# Antibody Fv variants against a YlxR domain-containing protein

Target, a YlxR domain-containing protein from Chloroflexota: MKGASRPDRSTAVTQTAKKKKGPRQKHVPQRTCVACRHTDAKRTLIRLVRDADARVHIDPTGKRNGRGAYLCNDPACWDQALRRHALERALRVSALHPDDLAALEAYARTLPSVTGVK

Starting Fv, numbered sequentially along each chain: VH: EVQLVESGGGLVKPGGSLRLSCAASGFTFSSYYMHWVRQTPEKRLEWVATIRKYGFYTYFPDSVKGRFTISRDNAKNSLYLQMNSLRAEDTAVYYCARSDTGTLENPSEGLDVWGQGTTVTVSS VL: DIVMTQTPLSLSVTPGQPASISCKSSQRLVDSDGNIYLNWYLQKPGQSPQLLIYYASKRFSGVPDRFSGSGSGTDFTLKISRVEAEDVGVYYCMQTLQYPQTFGGGTKVEIK

Folding the sequences together gives this model.
Amino acid sequence: MKGASRPDRSTAVTQTAKKKKGPRQKHVPQRTCVACRHTDAKRTLIRLVRDADARVHIDPTGKRNGRGAYLCNDPACWDQALRRHALERALRVSALHPDDLAALEAYARTLPSVTGVK
Amino acid sequence: EVQLVESGGGLVKPGGSLRLSCAASGFTFSSYYMHWVRQTPEKRLEWVATIRKYGFYTYFPDSVKGRFTISRDNAKNSLYLQMNSLRAEDTAVYYCARSDTGTLENPSEGLDVWGQGTTVTVSS
Amino acid sequence: DIVMTQTPLSLSVTPGQPASISCKSSQRLVDSDGNIYLNWYLQKPGQSPQLLIYYASKRFSGVPDRFSGSGSGTDFTLKISRVEAEDVGVYYCMQTLQYPQTFGGGTKVEIK
Repeated sequence: MKGASRPDRSTAVTQTAKKKKGPRQKHVPQRTCVACRHTDAKRTLIRLVRDADARVHIDPTGKRNGRGAYLCNDPACWDQALRRHALERALRVSALHPDDLAALEAYARTLPSVTGVK
Repeated sequence: EVQLVESGGGLVKPGGSLRLSCAASGFTFSSYYMHWVRQTPEKRLEWVATIRKYGFYTYFPDSVKGRFTISRDNAKNSLYLQMNSLRAEDTAVYYCARSDTGTLENPSEGLDVWGQGTTVTVSS
Repeated sequence: DIVMTQTPLSLSVTPGQPASISCKSSQRLVDSDGNIYLNWYLQKPGQSPQLLIYYASKRFSGVPDRFSGSGSGTDFTLKISRVEAEDVGVYYCMQTLQYPQTFGGGTKVEIK
């Protein structure tokens, strides 16, 4: 059965010349490190998430519910974020729970250590 | 009273090693970032090392990286600097200092308490 | 590395007169949080350094209000509105924006 390859469809559905909007800036699902902000968004990013009880977790699968923020796997970014309260700002908490802070610092130790001082 | 007291300075030959200690009192030691800063004979200040509250990360300038190690024992309220492969340019007064980052609403910065310093002299 | 340049190298000031110390950085010291990561320290003769100013303009607790910091971008100033004998010493600026953290070369203030 010969199909719909006939181009009469293009004339029939030429809808109305609704003027196309100019291209929107495409928002691809890119993530920005809350510390370095100017780093390429394609770097490995680690998600942190705030739950309903205002506790903060490391979310390696990206599947936890809650407000998220991202950090590079670079220890310098973790130091800057913790020093400057970038996680509190991004996750909208007034302070990190002390146990969460301790866990975040312990996790940061597992990151590649080659980037200490620049 | 908040206090930091350094010890362990002395005379050492080039290539030698020395371990500095800093005893903290009068504050919750584990709540602070800790630092070593040195002052050369020419009175220039140079940041030497930083260690985070739980000791998991350390930071150094290139001039000492690979030769110096910073550590802390929060149970003993103590900060350490292990200095290896010492050179004449490491001759300085070594200070320990603390910093606090405050909170999001009241952020803070700066080395707000310093010890008295301990002198390290590296000469042949 | 961020280079910090202080001028003058020394000041000789009549008591009660103002003093002004310049610190210039090789790059901007503001971060995305809006804070300026520049500190000022005073080292009095025979003493350890002590914090005077953080975030370029905020006086540390207990610092007299005759000390003020200002500046943005790469140009920073510490002012002493009326120098007193206890203000004698060496003043250092320090950037903490990025590692390695770096100090200026110092400005010695003396009474003449």

All structures and binding outcomes here are computed predictions, and none has been tested by experiment.

## Contacts around target R83–R89 and R109

Trial 1 is heavy-chain L104P, in CDR-H3, where the leucine lies against target H85, E88 and R89. Under this edit, predicted affinity falls sharply relative to the starting Fv, which remains the parent (the best design so far). The variant has no reliable bound pose, so its contacts cannot explain the drop.

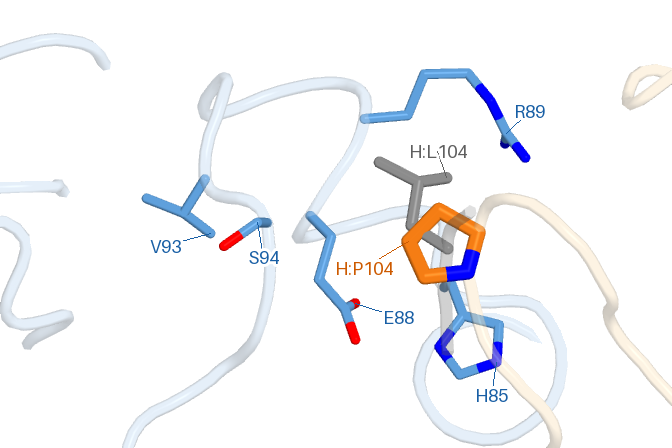
Heavy-chain L104P overlaid on the parent's pose, with the old side chain gray, the new one orange, and target residues, including H85, E88 and R89, blue. Only one of the repeated predictions is pictured each time, with dashes for its possible hydrogen bonds; the text goes by what most predictions agree on, which may be fewer bonds.

Trial 2 is heavy-chain T101K. This CDR-H3 threonine rests on target R83, and its backbone hydrogen-bonds to target H85. With lysine here, modelled binding is far down against the parent. The Fv cannot be placed with confidence. A long, positive side chain may be a poor neighbour for the target's arginine.

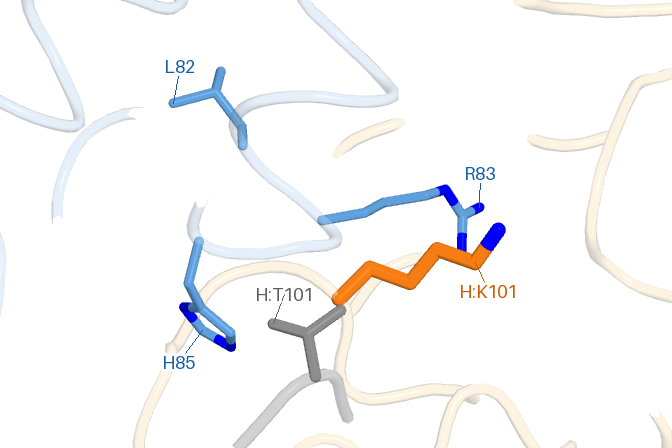
Heavy-chain T101K overlaid on the parent's pose, beside target L82, R83 and H85.

Trial 3 is heavy-chain Y57V, in CDR-H2. The tyrosine touches target P75, A108 and R109 and hydrogen-bonds to the target backbone at A108 and L111. With valine in place, the Fv is expected to bind much worse. No dependable pose emerges. Valine is short and branches next to the backbone, so it may fail to reach this surface.

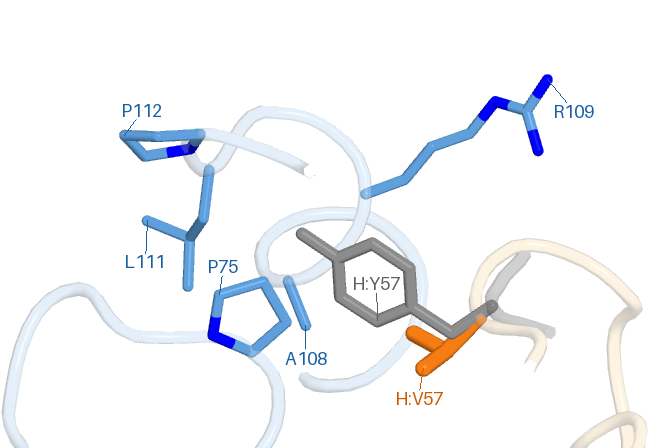
Heavy-chain Y57V overlaid on the parent's pose, near target P75, A108, R109 and L111.

Trial 4 is light-chain Y37K, replacing a CDR-L1 tyrosine that lies against target R84. Under this edit, computed binding is much worse, and the starting Fv is still the parent. The bound arrangement is uncertain. Aromatic rings pair well with arginine, whereas lysine would likely repel it.

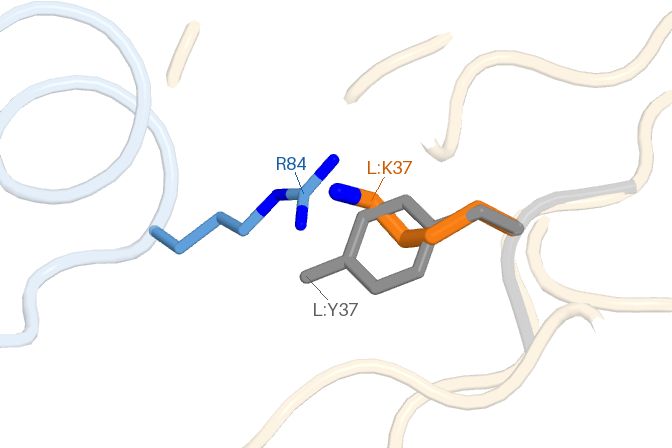
Light-chain Y37K overlaid on the parent's pose, next to target R84.

Trial 5 is heavy-chain Y57L, again replacing the tyrosine that contacts target P75, A108, R109 and L111. Predicted affinity goes up, and this variant becomes the parent. Leucine gives up target P75 and the hydrogen bonds, and settles against target E105, A108 and R109. Taken with the valine result, this suggests that nonpolar reach and shape matter more here than the tyrosine hydroxyl.

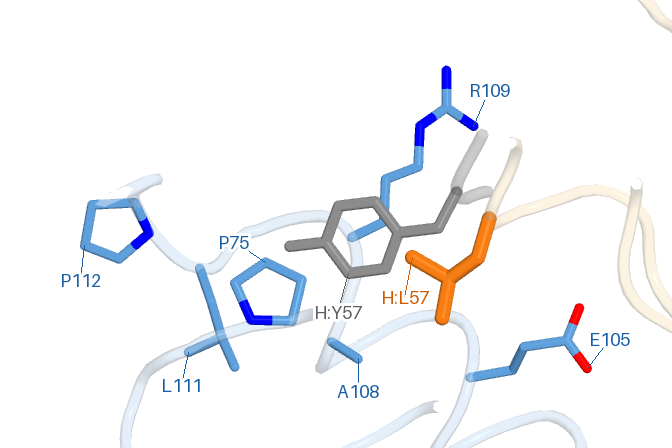
Heavy-chain Y57L with target P75, E105, A108 and R109.

## CDR-H2, CDR-H3 and CDR-L1 along the target helices

Trial 6 is heavy-chain F56M/P107Y. The phenylalanine covers target E105, A106 and R109, with a backbone hydrogen bond to E105, while the proline only grazes target H85. Modelled binding is down against the parent. Methionine covers the same patch, but its backbone bond moves to target R109, and the tyrosine meets target R84 and H85. Heavy-chain E109 gains a salt bridge to target R84, and heavy-chain L57 loses target E105. A flexible methionine may hold the helix less well than a ring, though either edit could be responsible.

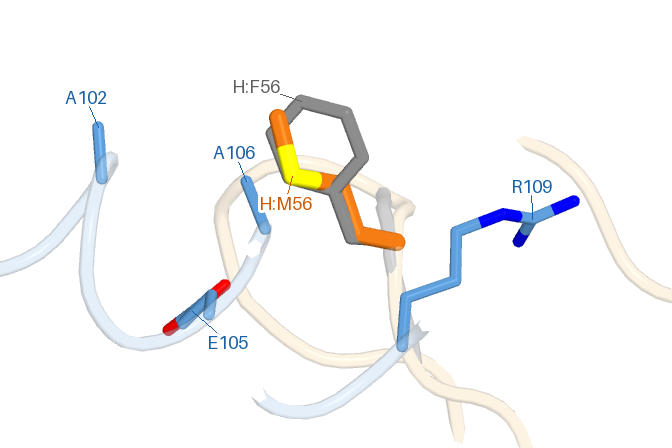
Heavy-chain F56M with target A102, E105, A106 and R109.

Trial 7 is heavy-chain Y54W/G55H. The tyrosine sits on target L101, A102 and E105, and both old residues hydrogen-bond to E105 through their backbones. With this pair in place, the Fv is predicted to bind far worse. Tryptophan lies instead against target D79, E105, A108 and R109, histidine finds no lasting contact, and heavy-chain R52 and L57 lose packing. The added bulk, the loss of glycine's flexibility, or both probably disturb how the loop sits.

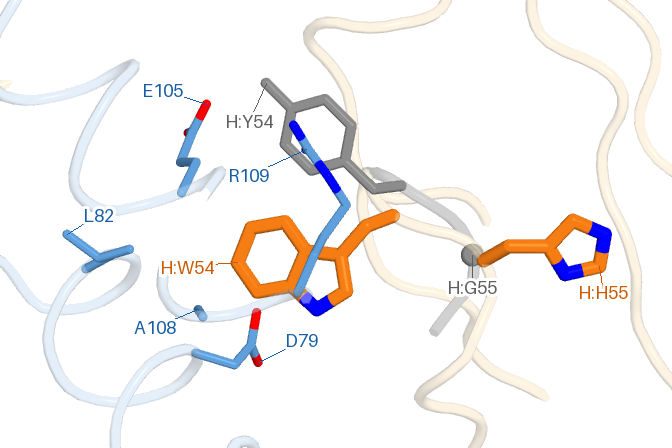
Heavy-chain Y54W/G55H near target D79, E105, A108 and R109, with the parent overlaid on the new pose.

Trial 8 is heavy-chain G102R/T103Q. The glycine backbone hydrogen-bonds to target H85, which the threonine just brushes. Under these edits, computed binding is much worse. There is no trustworthy pose to inspect. Crowding, or extra positive charge near target R83 and R84, is a plausible cause, but the edits are not tested separately.

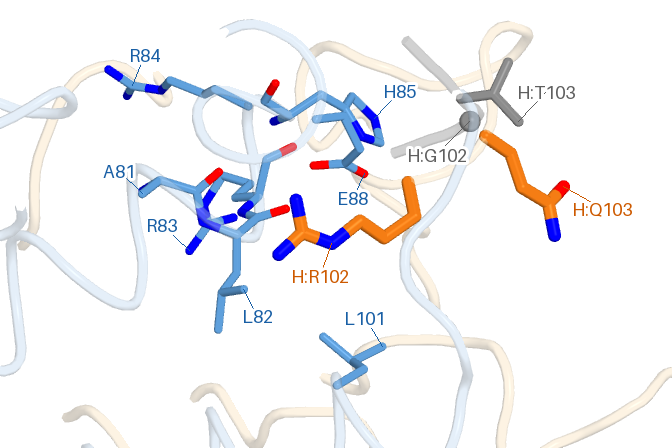
Heavy-chain G102R/T103Q overlaid on the parent's pose, near target R83, R84, H85 and E88.

Trial 9 is heavy-chain L104P, now on the parent carrying heavy-chain Y57L. The leucine still contacts target H85, E88 and R89. Predicted affinity drops steeply. Proline keeps target H85 and E88 but misses R89, while heavy-chain R52 and Y59 gain hydrogen bonds to target D79. This parent may depend on leucine's reach, or on backbone freedom that proline removes.

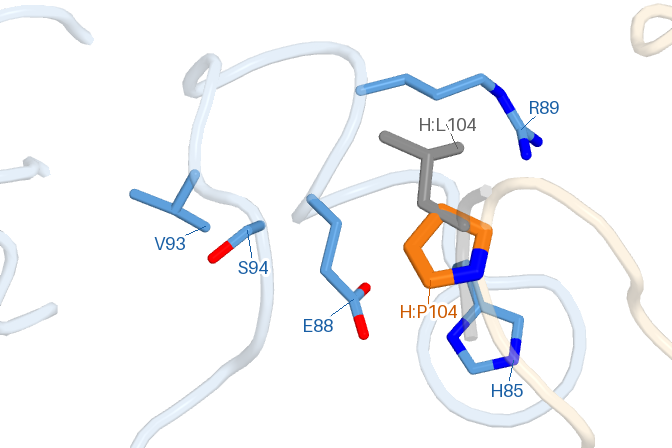
Heavy-chain L104P with target H85, E88 and R89.

Trial 10 pairs heavy-chain Y54F with light-chain D31Y. The old tyrosine lies on target L101, A102 and E105, and the aspartate forms a salt bridge with target R84. Modelled binding is far below the parent's. The pose shifts, and phenylalanine keeps the packing but lacks the backbone hydrogen bond to target E105. The new light-chain tyrosine touches target A35, Q80 and R84 and bonds to the A35 backbone. Losing the salt bridge is a likely cost, although the heavy-chain edit may contribute too.

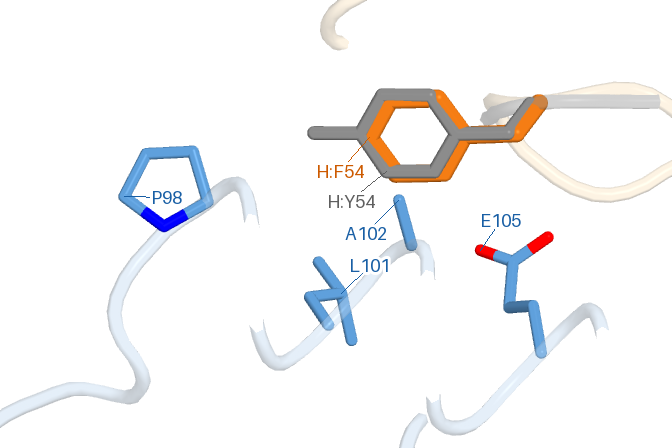
Heavy-chain Y54F with target P98, L101, A102 and E105.

Trial 11 is heavy-chain T101D/L104Y. The threonine contacts target R83 and H85, and the leucine spans target H85, E88 and R89. With both edits, the Fv is expected to bind much worse, so heavy-chain Y57L remains the only edit carried forward. Aspartate retains the threonine's contacts, but tyrosine makes no stable contact with the target. Heavy-chain E109 gains a salt bridge to target R84. The contacts point toward a poorly fitting ring, without ruling out a cost from the aspartate.

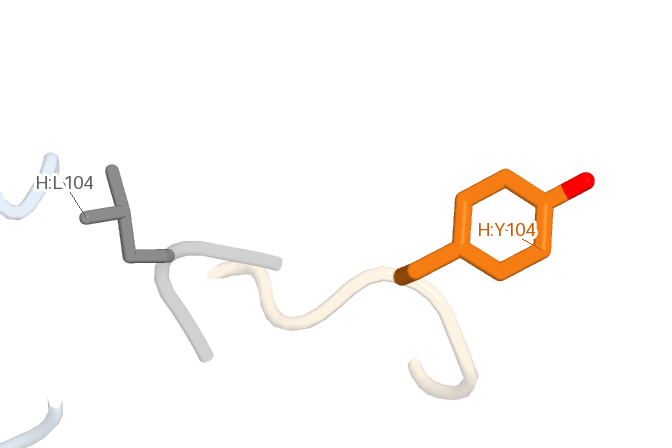
Heavy-chain L104Y with the parent overlaid on the new pose and no target residue near enough to draw.

Trial 12 is heavy-chain R52S, in CDR-H2. The arginine leans on target L82 and E105 and forms a salt bridge with the latter. Under this edit, predicted binding is much better, and the variant becomes the parent. Serine touches and hydrogen-bonds to target E105, and the heavy-chain K53 backbone now bonds to it as well. Heavy-chain L57 trades target E105 for D79, while CDR-H3 loses a hydrogen bond to target H85 and its contact with R89. The small side chain probably lets CDR-H2 close around the glutamate, a fit that may be worth more than the salt bridge.

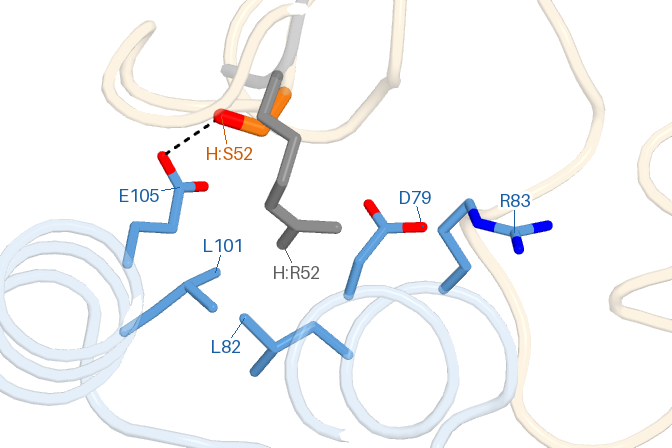
Heavy-chain R52S with target D79, L82, R83 and E105.

## CDR-H3 and the target loop at A35–R37

Trial 13 combines heavy-chain S99L with light-chain S32F. The heavy-chain serine has no consistent target contact, while the light-chain serine touches target R37 and hydrogen-bonds to the backbone of target A35. Predicted affinity rises, and both edits enter the parent. Phenylalanine gives up that bond and lies against target C36 and R37, while leucine only skims target R83. Heavy-chain K53 gains target L101 and heavy-chain L104 regains target R89, though other CDR-H3 contacts with target R84 and H85 disappear. The gain could come from the ring's packing, from leucine reshaping CDR-H3, or from both.

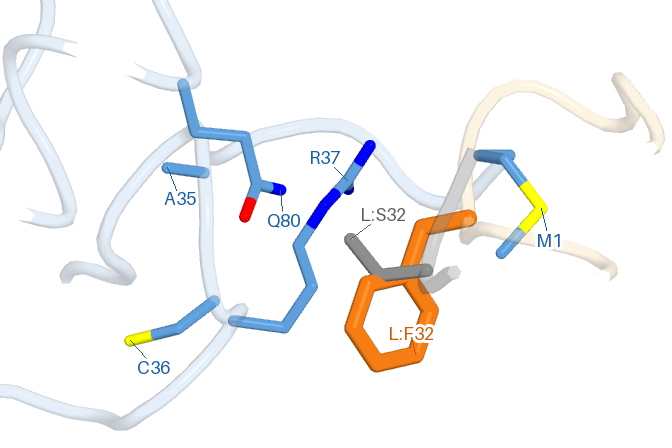
Light-chain S32F with target A35, C36, R37 and Q80.

Trial 14 applies heavy-chain L104P to this parent, where leucine again meets target H85, E88 and R89. Modelled binding is about level with the parent, which keeps its leucine. Proline contacts target H85 and E88, as in trial 9, and heavy-chain E109 gains a salt bridge to target R84. That bridge or the intervening edits may cushion the change, since proline's own contacts do not explain the different outcome.

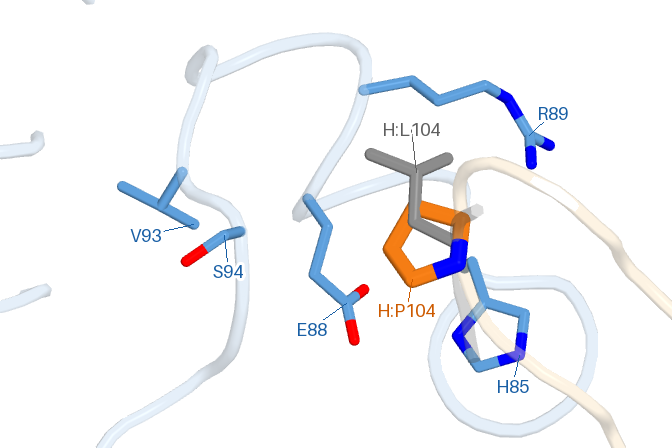
Heavy-chain L104P beside target H85, E88, R89, V93 and S94.

## CDR-H2 and CDR-L3 at target E105, R83 and R84

Trial 15 is heavy-chain F56Y. The phenylalanine rests on target E105, A106 and R109, with its backbone bonded to E105. With tyrosine in place, the Fv is expected to bind about the same, and the parent stands. The contacts are unchanged, suggesting that the ring does the packing and the hydroxyl adds little.

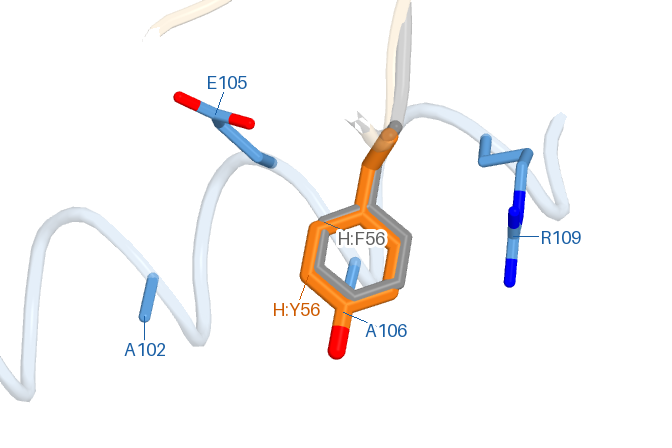
Heavy-chain F56Y with target A102, E105, A106 and R109.

Trial 16 pairs heavy-chain K53N with light-chain Q101E. The lysine touches target L101 and bonds through its backbone to target E105, while the glutamine scarcely reaches target R83. Computed binding is essentially unaffected, and neither edit is kept. Asparagine preserves the lysine's contacts, glutamate forms a salt bridge with target R83, and heavy-chain L99 now rests on that arginine. The cost of removing water from the charges may offset the bridge, or the edits may cancel.

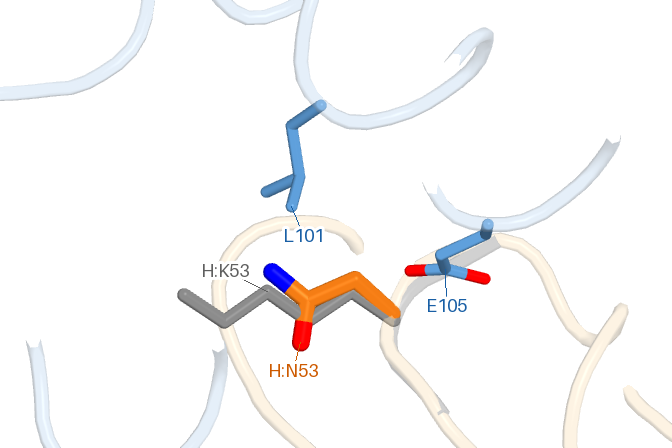
Heavy-chain K53N with target L101 and E105.

Trial 17 is light-chain L97Y, at a CDR-L3 leucine whose backbone hydrogen-bonds to target R84. Predicted affinity holds roughly steady, and the parent is retained. Tyrosine makes the same bond, which likely depends little on the side chain.

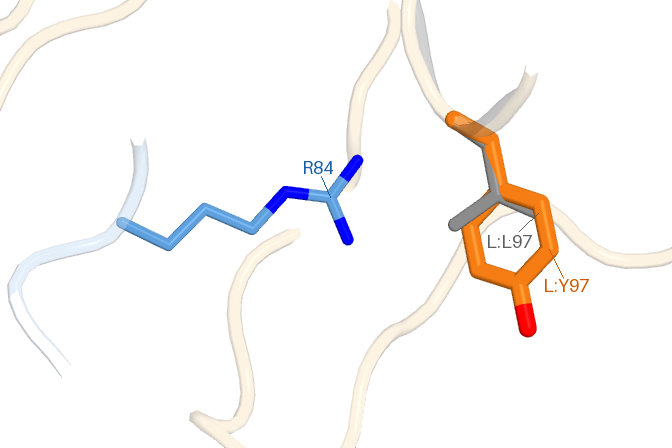
Light-chain L97Y beside target R84.

## The whole interface

The best design is the trial 13 variant, carrying heavy-chain R52S/Y57L/S99L and light-chain S32F. It is predicted to bind far better than the starting Fv, and its interface is modelled with confidence.

Final Fv: VH: EVQLVESGGGLVKPGGSLRLSCAASGFTFSSYYMHWVRQTPEKRLEWVATISKYGFLTYFPDSVKGRFTISRDNAKNSLYLQMNSLRAEDTAVYYCARLDTGTLENPSEGLDVWGQGTTVTVSS VL: DIVMTQTPLSLSVTPGQPASISCKSSQRLVDFDGNIYLNWYLQKPGQSPQLLIYYASKRFSGVPDRFSGSGSGTDFTLKISRVEAEDVGVYYCMQTLQYPQTFGGGTKVEIK

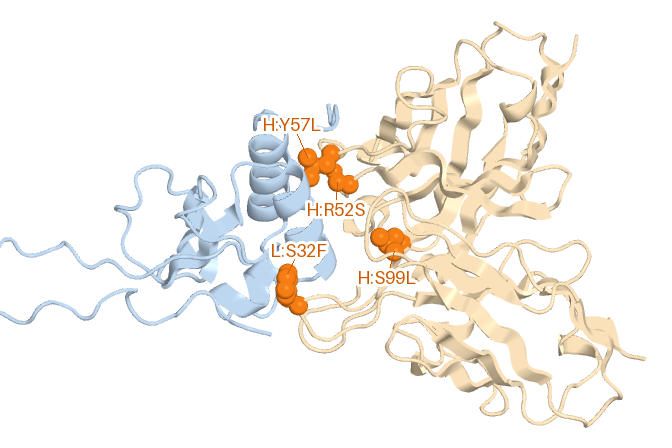
The final complex, with the target pale blue, the Fv pale orange and the side chains that differ from the start as orange spheres.

At the target helix spanning L101–R109, the predictions favor a CDR-H2 that wraps E105, using a small polar residue at heavy-chain 52 and the backbone of heavy-chain 53–56. They favor keeping heavy-chain Y54 and G55, with phenylalanine or tyrosine at 56 and leucine at 57.

Around target D79, R83 and R84, the favored design offers aromatic and acidic partners: heavy-chain Y33, Y59 and E109, and light-chain D31, Y37 and Y99. The backbones of light-chain 96 and 97 hold target R84, and those of compact heavy-chain T101 and G102 hold target H85. Leucine is the most dependable residue tried at heavy-chain 104. A ring at light-chain 32, against target C36 and R37, is supported only together with heavy-chain L99.

The predictions argue against lysine at heavy-chain 101 or light-chain 37, beside the target's arginines, and against valine at heavy-chain 57. Proline at heavy-chain 104 is tolerated only in the best design. Paired edits also warn, less directly, against bulky replacements for heavy-chain G55, G102 or L104 and against removing the charge of light-chain D31.